The target is a dynein light chain from Opisthorchiidae.

Target sequence: MCAFVDIKATDFDTDWQEELAELIYEAACRSVSSRRTPAYLERQLRLRFGSGWTAMVSDDPLNLDWKSKRNFLYAVVGTRAFLVCRTGSRND

Starting minibinder sequence: VASRAEIRRLMEESYELYLRLVALPADSPARRRAYREFSRVDLEASTALRERGINVGEDASDESELDFTEVLELAAETGGFEEFIELVLQ

This is the structural model for those sequences.
């Protein structure tokens, strides 16, 4: 049973926040190991929105350096922290 | 439990939808709509495979095993999806 997505920090607008939270929720709810969760989330972001996404997941929120990121969303689901970023402009 | 024929249909439908999806422009409304259709069928295919004990991309293994969506990506780049279906369902 998955907890809700608690967005802690982001520079995306509200529409983007809703779409990203949906994908983070799906990634958190699948019985995917913590190692494979970032790869799964990056793939889903790429399939839905195009290239340029990086996803990081950690059981220790202090290991995710969101303060140095642009085009990011930092969220917590249960005990796991999620950081997604889109590097560069994408027009694919 | 889905039959081999039904699983084959789901796998083939997933591949067709995947190809349509990746051909659409990034960040387009059409791509977002196609993603939702693709993700539903992809989930059905993955579930059917799991229920028959066919563990394509099961998360218990991080040892470079691919999940079904990764197989779709590889097949689109390299071909051989029909051969993969035959291998998985033998």
């Amino acid at each position: 049973m998955c907890a809700f997505v608690d967005i802690k920090a982001t520079d995306f607008d509200t529409d983007w926040q809703e779409e990203l939270a949906e994908l983070i929720y799906e990634a958190a709810c699948r019985s995917v190991s913590s190692r494979r969760t970032p790869a799964y989330l990056e793939r889903q972001l790429r399939l839905r929105f195009g290239s340029g996404w990086t996803a990081m997941v950690s059981d220790d929120p202090l290991n995710l350096d969101w303060k140095s990121k642009r085009n990011f969303l930092y969220a917590v689901v249960g005990t796991r922290a999620f950081l997604v970023c889109r590097t560069g402009s994408r027009n694919d | 439990v889905a039959s081999r024929a039904e699983i084959r249909r789901l796998m083939e439908e997933s591949y067709e939808l995947y190809l349509r999806l990746v051909a659409l422009p990034a960040d387009s409304p059409a791509r977002r709509r196609a993603y939702r259709e693709f993700s539903r069928v992809d989930l059905e295919a993955s579930t059917a495979l799991r229920e028959r004990g066919i563990n394509v991309g099961e998360d218990a293994s991080d040892e470079s095993e691919l999940d079904f969506t990764e197989v779709l990506e590889l097949a689109a780049e390299t071909g051989g999806f029909e051969e993969f279906i035959e291998l998985v369902l033998q």

All structures here are computed, and every effect on binding is a prediction drawn from them rather than a measurement.

The first candidate mutates the binder at a loop position, D59N, where Asp59 has no lasting contact with the target. The mutation is predicted to be neutral. Asn59 also stays out of the interface, which probably explains why the charge matters little. The starting design remains the template, the best design so far and the basis for each new candidate.

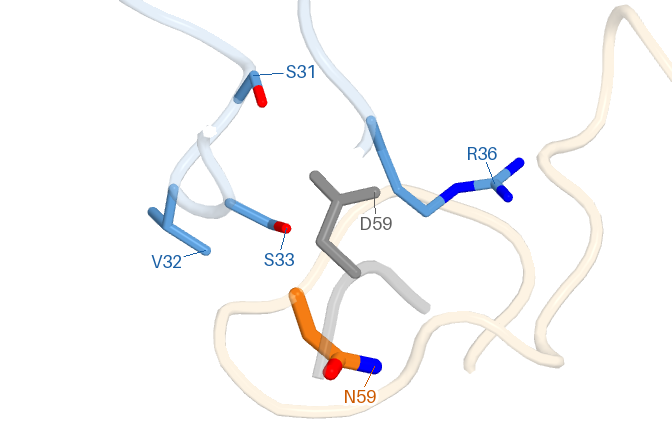
D59N, with the old side chain in gray, the new one in orange and target Ser31, Val32, Ser33 and Arg36 in blue. These views use one predicted model apiece and draw its polar contacts as dashes; the text follows the consensus of the predictions, so the two can differ.

R31L+R32H alters the binder's second helix, where Arg31 hydrogen-bonds to the backbone of target Arg46 and Leu47, and Arg32 forms a salt bridge with target Glu19. Predicted binding is weaker. The candidate cannot be placed reliably on the target. A leucine side chain cannot donate those hydrogen bonds, a plausible cause, but the effects of the two mutations are not separated.

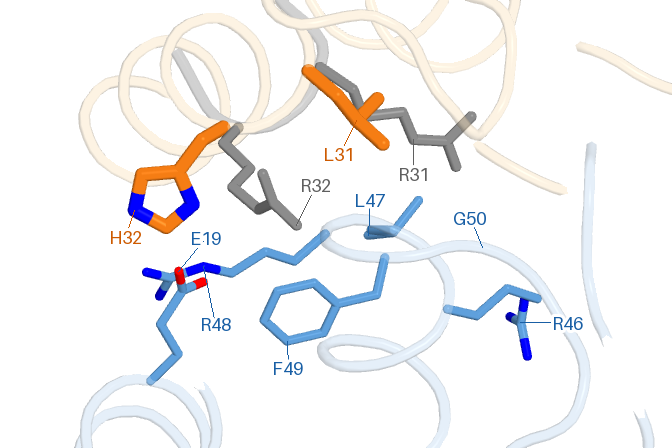
R31L+R32H laid onto the template's pose, with target Glu19 and Arg46 through Gly50.

In the binder's third helix, T69S removes a methyl group from Thr69, which rests against target Arg43. The result is a predicted gain, and this candidate becomes the template. Ser69 hydrogen-bonds to target Gln44, perhaps because an unbranched side chain can orient its hydroxyl more freely.

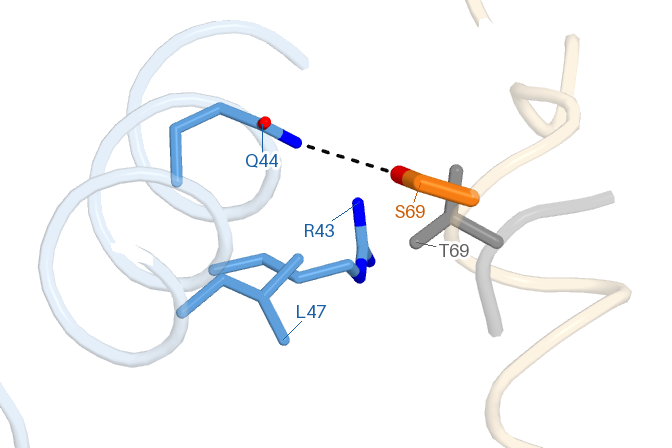
T69S beside target Arg43, Gln44 and Leu47.

Y18A strips the ring from Tyr18, which lies against target Leu47 from the binder's first helix. A large predicted loss follows, and no dependable binding mode emerges. Alanine is probably too small to cover the leucine's nonpolar surface.

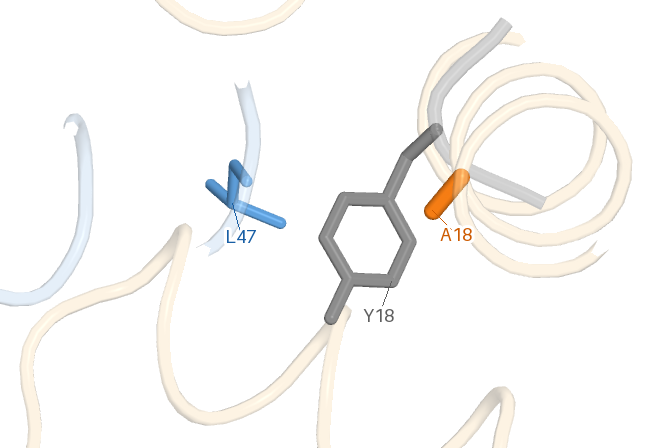
Y18A and target Leu47.

R32Y replaces binder Arg32, which in the template pairs with target Glu19 and touches target Phe49. This is expected to enhance affinity and is carried forward. Tyr32 lies against target Arg48. Binder Asp27 loses its salt bridge to target Arg86, but binder Arg36 is no longer close to the like charge of target Arg48. New packing and less repulsion may outweigh the lost ion pairs.

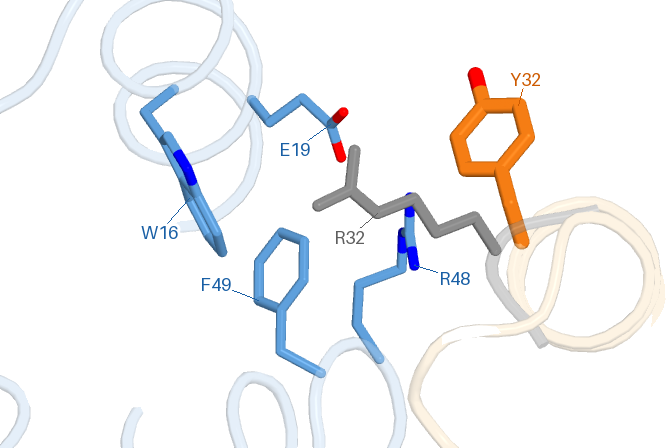
R32Y among target Trp16, Glu19, Arg48 and Phe49.

E70D shortens Glu70 in the binder's third helix, which forms salt bridges with target Arg36 and Arg43 and packs against the latter. The mutation is predicted to be strongly deleterious. Asp70 keeps its contacts with Arg43 but not with Arg36, suggesting that glutamate's extra methylene is needed to span these arginines.

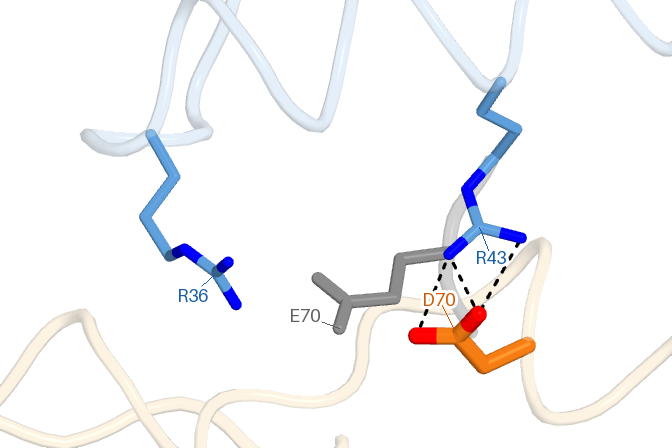
E70D with target Arg36 and Arg43.

S39A takes the hydroxyl from Ser39, a residue of the binder's second helix that only grazes target Arg30. It is predicted to be harmless, and the template stands. Ala39 makes no persistent contact, so the serine probably contributes little.

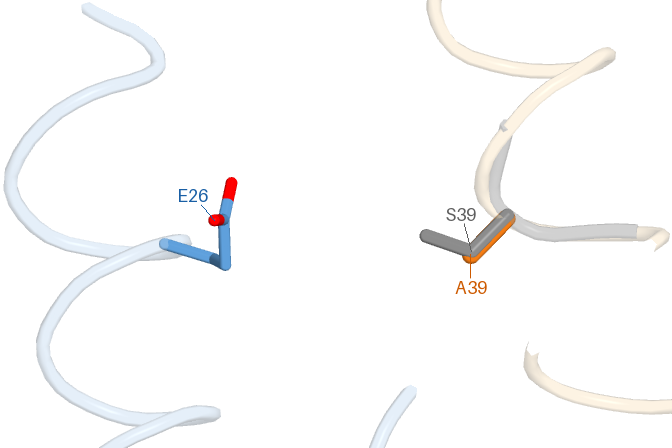
S39A near target Glu26.

Binder loop residue Glu65 sits against target Ser31 and Val32 and hydrogen-bonds to the Val32 backbone. With E65I, predicted binding is about the same, and the mutation is not kept. Ile65 only brushes target Arg30 and Arg36, while binder Asp67 trades its salt bridge with target Arg36 for packing against target Tyr40. The loop seems able to exchange contacts at little cost.

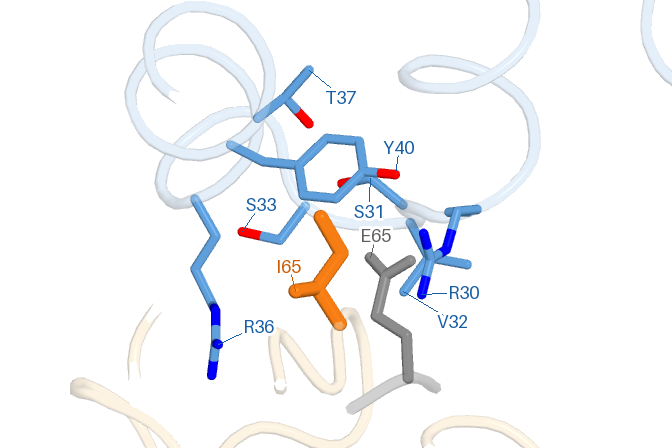
E65I with target Arg30 through Ser33, Arg36, Thr37 and Tyr40.

Y35E+E73Q changes the binder's second and third helices. Tyr35 nestles against target Leu23, Leu47 and Arg48 and hydrogen-bonds to Gln44, while Glu73 pairs with target Arg43 and Arg46. The combination is expected to reduce affinity sharply. No reliable complex is modelled. Placing a charge among leucines and neutralizing an acid beside arginines could each be costly, and their shares are unknown.

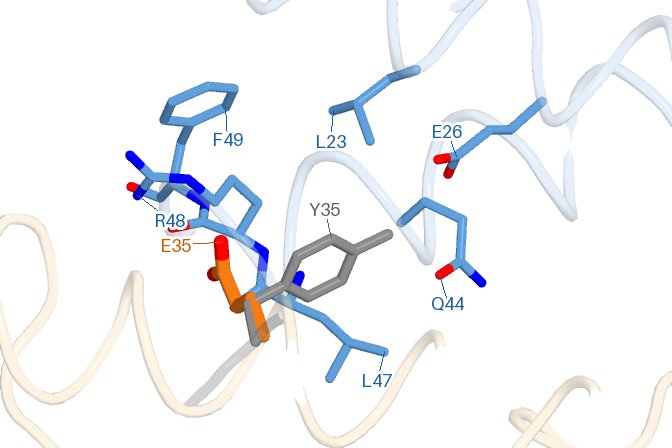
Y35E laid onto the template's pose, with target Leu23, Glu26, Gln44 and Leu47 through Phe49.

S69F+E70Q replaces binder Ser69, hydrogen-bonded to target Gln44, and binder Glu70, paired with target Arg36 and Arg43. Predicted binding is much weaker, with the binder's placement left uncertain. The phenyl ring may crowd the interface, and glutamine cannot form salt bridges, but neither mutation can be blamed alone.

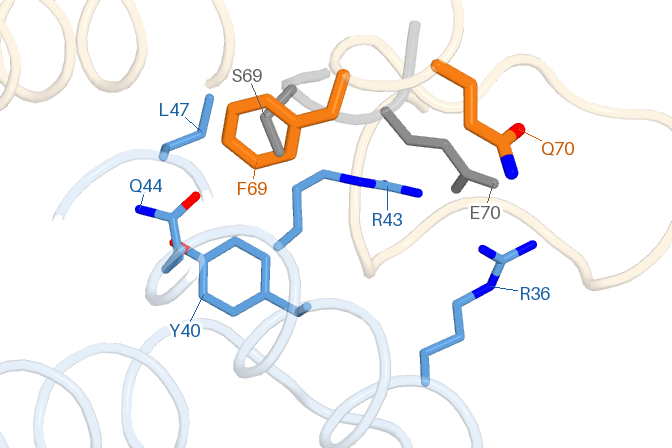
S69F+E70Q facing target Arg36, Tyr40, Arg43, Gln44 and Leu47.

Y18I puts a branched aliphatic side chain in place of binder Tyr18, whose contact is target Leu47. This is predicted to be harmful. Ile18 has no consistent contact with the target. Together with the larger loss for alanine, that suggests the position needs the ring's reach as well as nonpolar character.

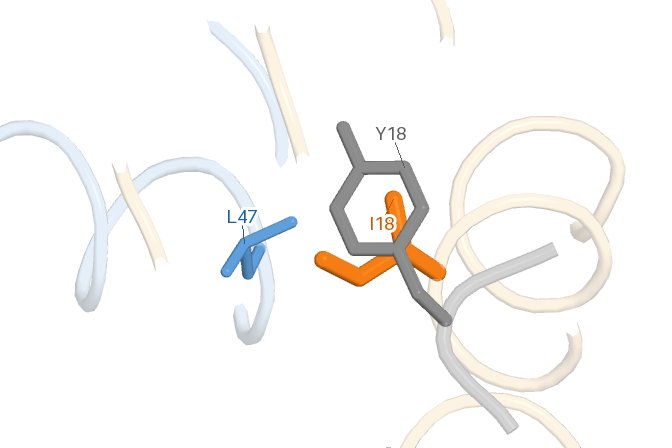
Y18I next to target Leu47.

D67F makes an aromatic residue of the binder's loop Asp67, which forms salt bridges with target Arg36 and Arg43. Predicted affinity hardly moves, so the template keeps aspartate. Phe67 lies against target Arg36, Ala39 and Tyr40. Binder Glu58 gains a salt bridge with target Arg30 and contact with Val32, and the backbone of binder Ser69 hydrogen-bonds to target Arg43. These gains may offset what the binder loses: the Arg31 bond to the target's Arg46 backbone, Glu65 packing against target Ser31, and the Glu70 bridge to target Arg36.

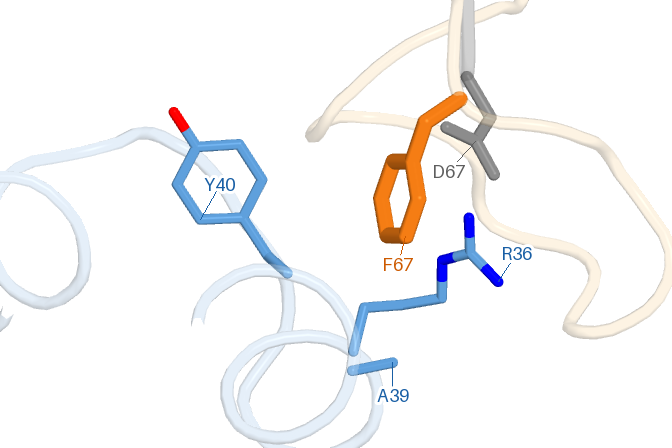
D67F, with the old binder laid onto the new pose, beside target Arg36, Ala39 and Tyr40.

E73Y swaps binder Glu73, the salt-bridge partner of target Arg43 and Arg46, for tyrosine. The predicted loss is large. The model settles on no trustworthy arrangement, probably because a bulky neutral ring cannot stand in for a carboxylate between arginines. The earlier candidate containing E73Q fits this need for charge.

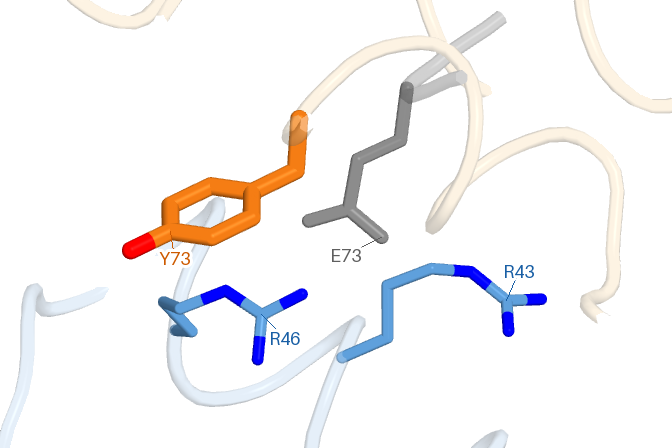
E73Y with target Arg43 and Arg46.

Y35F+E65D makes two conservative mutations. Binder Tyr35 contacts target Leu23, Leu47 and Arg48 and hydrogen-bonds to Gln44, while binder Glu65 touches target Ser31 and Val32, bonding to the latter's backbone. The pair is predicted to be beneficial, and both enter the template. Phe35 retains the ring's contacts and now packs against Gln44. Asp65 shifts to target Ser33, touching it and hydrogen-bonding to its backbone. The tyrosine hydroxyl appears dispensable on this largely nonpolar patch, although either mutation could supply the gain.

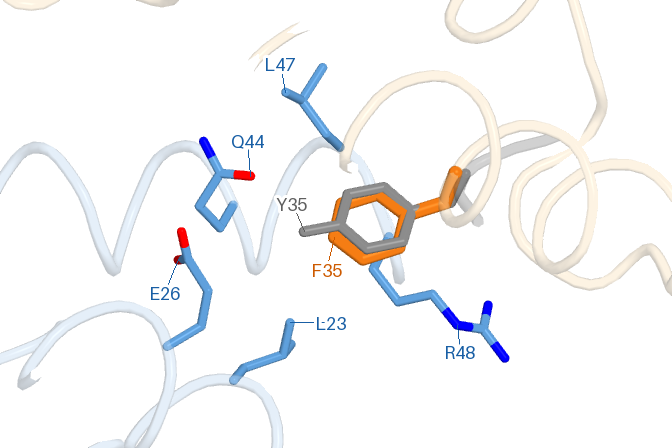
Y35F among target Leu23, Glu26, Gln44, Leu47 and Arg48.

D42E lengthens Asp42 in the binder's second helix, which forms a salt bridge with target Arg30. Predicted binding is stronger, making this candidate the template. Glu42 has the same partner, so the contacts alone do not explain the gain. The longer side chain may meet the arginine with less strain.

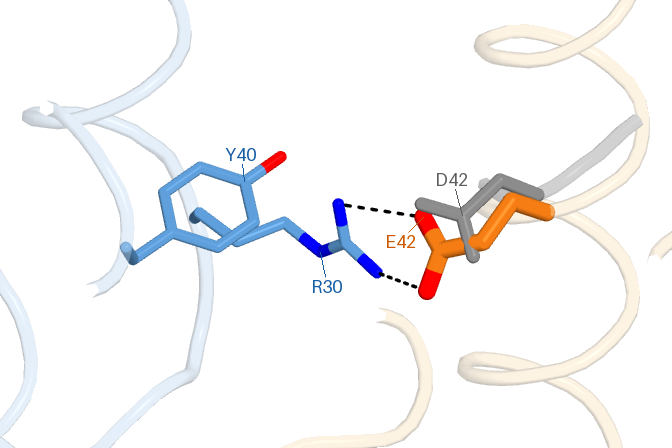
D42E near target Arg30 and Tyr40.

F38P introduces proline into the same binder helix, where Phe38 presses against target Leu47. The mutation is predicted to be very harmful. No convincing bound structure results. Proline removes the aromatic surface and lacks the amide hydrogen needed for helical hydrogen bonding, so both packing and helix shape may suffer.

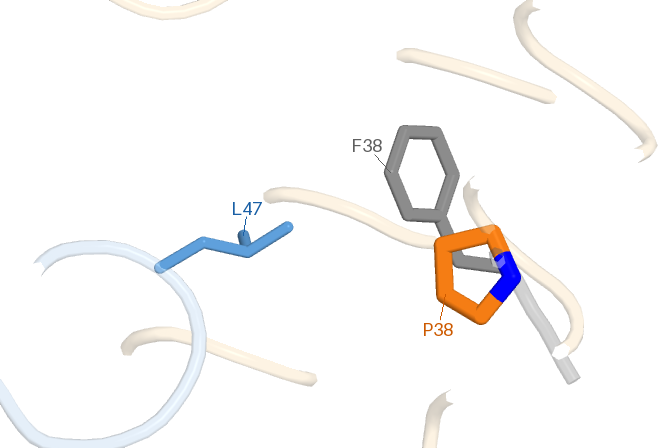
F38P and target Leu47.

L21M exchanges Leu21 of the binder's first helix, also in contact with target Leu47, for methionine. It is expected to reduce affinity greatly. Met21 still touches Leu47, but binder Arg31 loses its hydrogen bond to the backbone of target Arg46. The longer side chain may disturb the local fit. D67F loses that bond without a net penalty, however, so the contacts explain the size of this loss poorly.

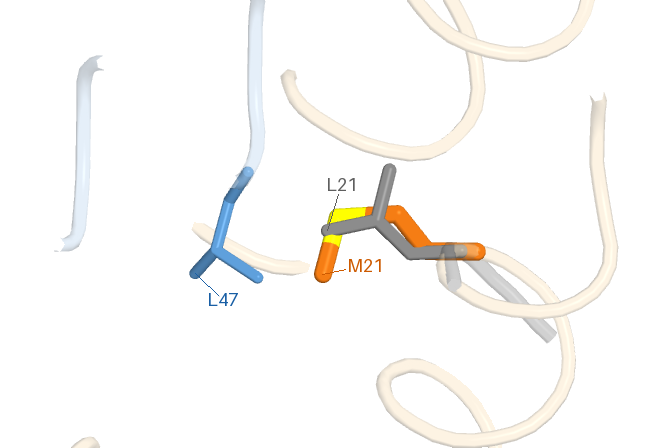
L21M beside target Leu47.

The best design overall carries R32Y+Y35F+D42E+E65D+T69S. Its predicted binding is much stronger than that of the starting design, and its interface is modelled with confidence.

Final sequence: VASRAEIRRLMEESYELYLRLVALPADSPARYRAFREFSRVELEASTALRERGINVGEDASDESDLDFSEVLELAAETGGFEEFIELVLQ

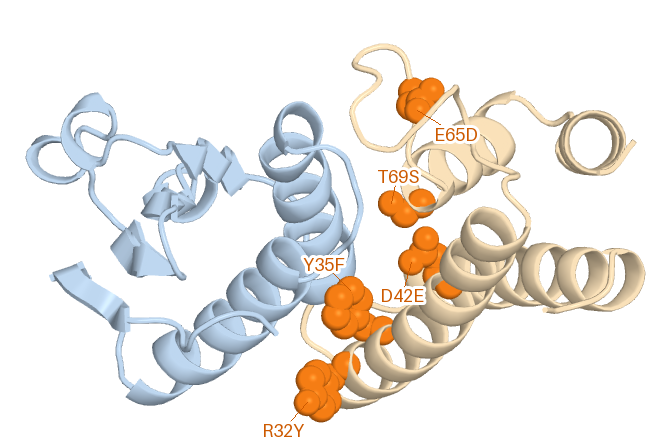
The final complex, with the target in pale blue, the binder in pale orange and side chains that differ from the start as orange spheres.

The predictions favor a binder that surrounds target Leu47 with closely fitting nonpolar side chains: Tyr18, Leu21, Phe35 and Phe38. Beside this cluster, binder Arg31 donates hydrogen bonds to the target backbone at Arg46 and Leu47, and binder Tyr32 lies against target Arg48. They also favor acids long enough to reach the target's arginines, with binder Glu42 meeting Arg30, Glu70 meeting Arg36 and Arg43, and Glu73 meeting Arg43 and Arg46. Serine is preferred to threonine at binder position 69, although neither Ser69 nor Asp65 keeps a steady target contact in the final model. Binder positions 39, 59, 65 and 67 tolerate the substitutions tried.

On the binder, the predictions argue against shrinking Tyr18, exchanging Leu21 even for methionine, placing proline at 38, shortening Glu70 or replacing the acid at 73. Leucine at 31, histidine at 32, an acid at 35, a bulky ring at 69 and glutamine at 70 also look unfavorable, though each appears only alongside another mutation.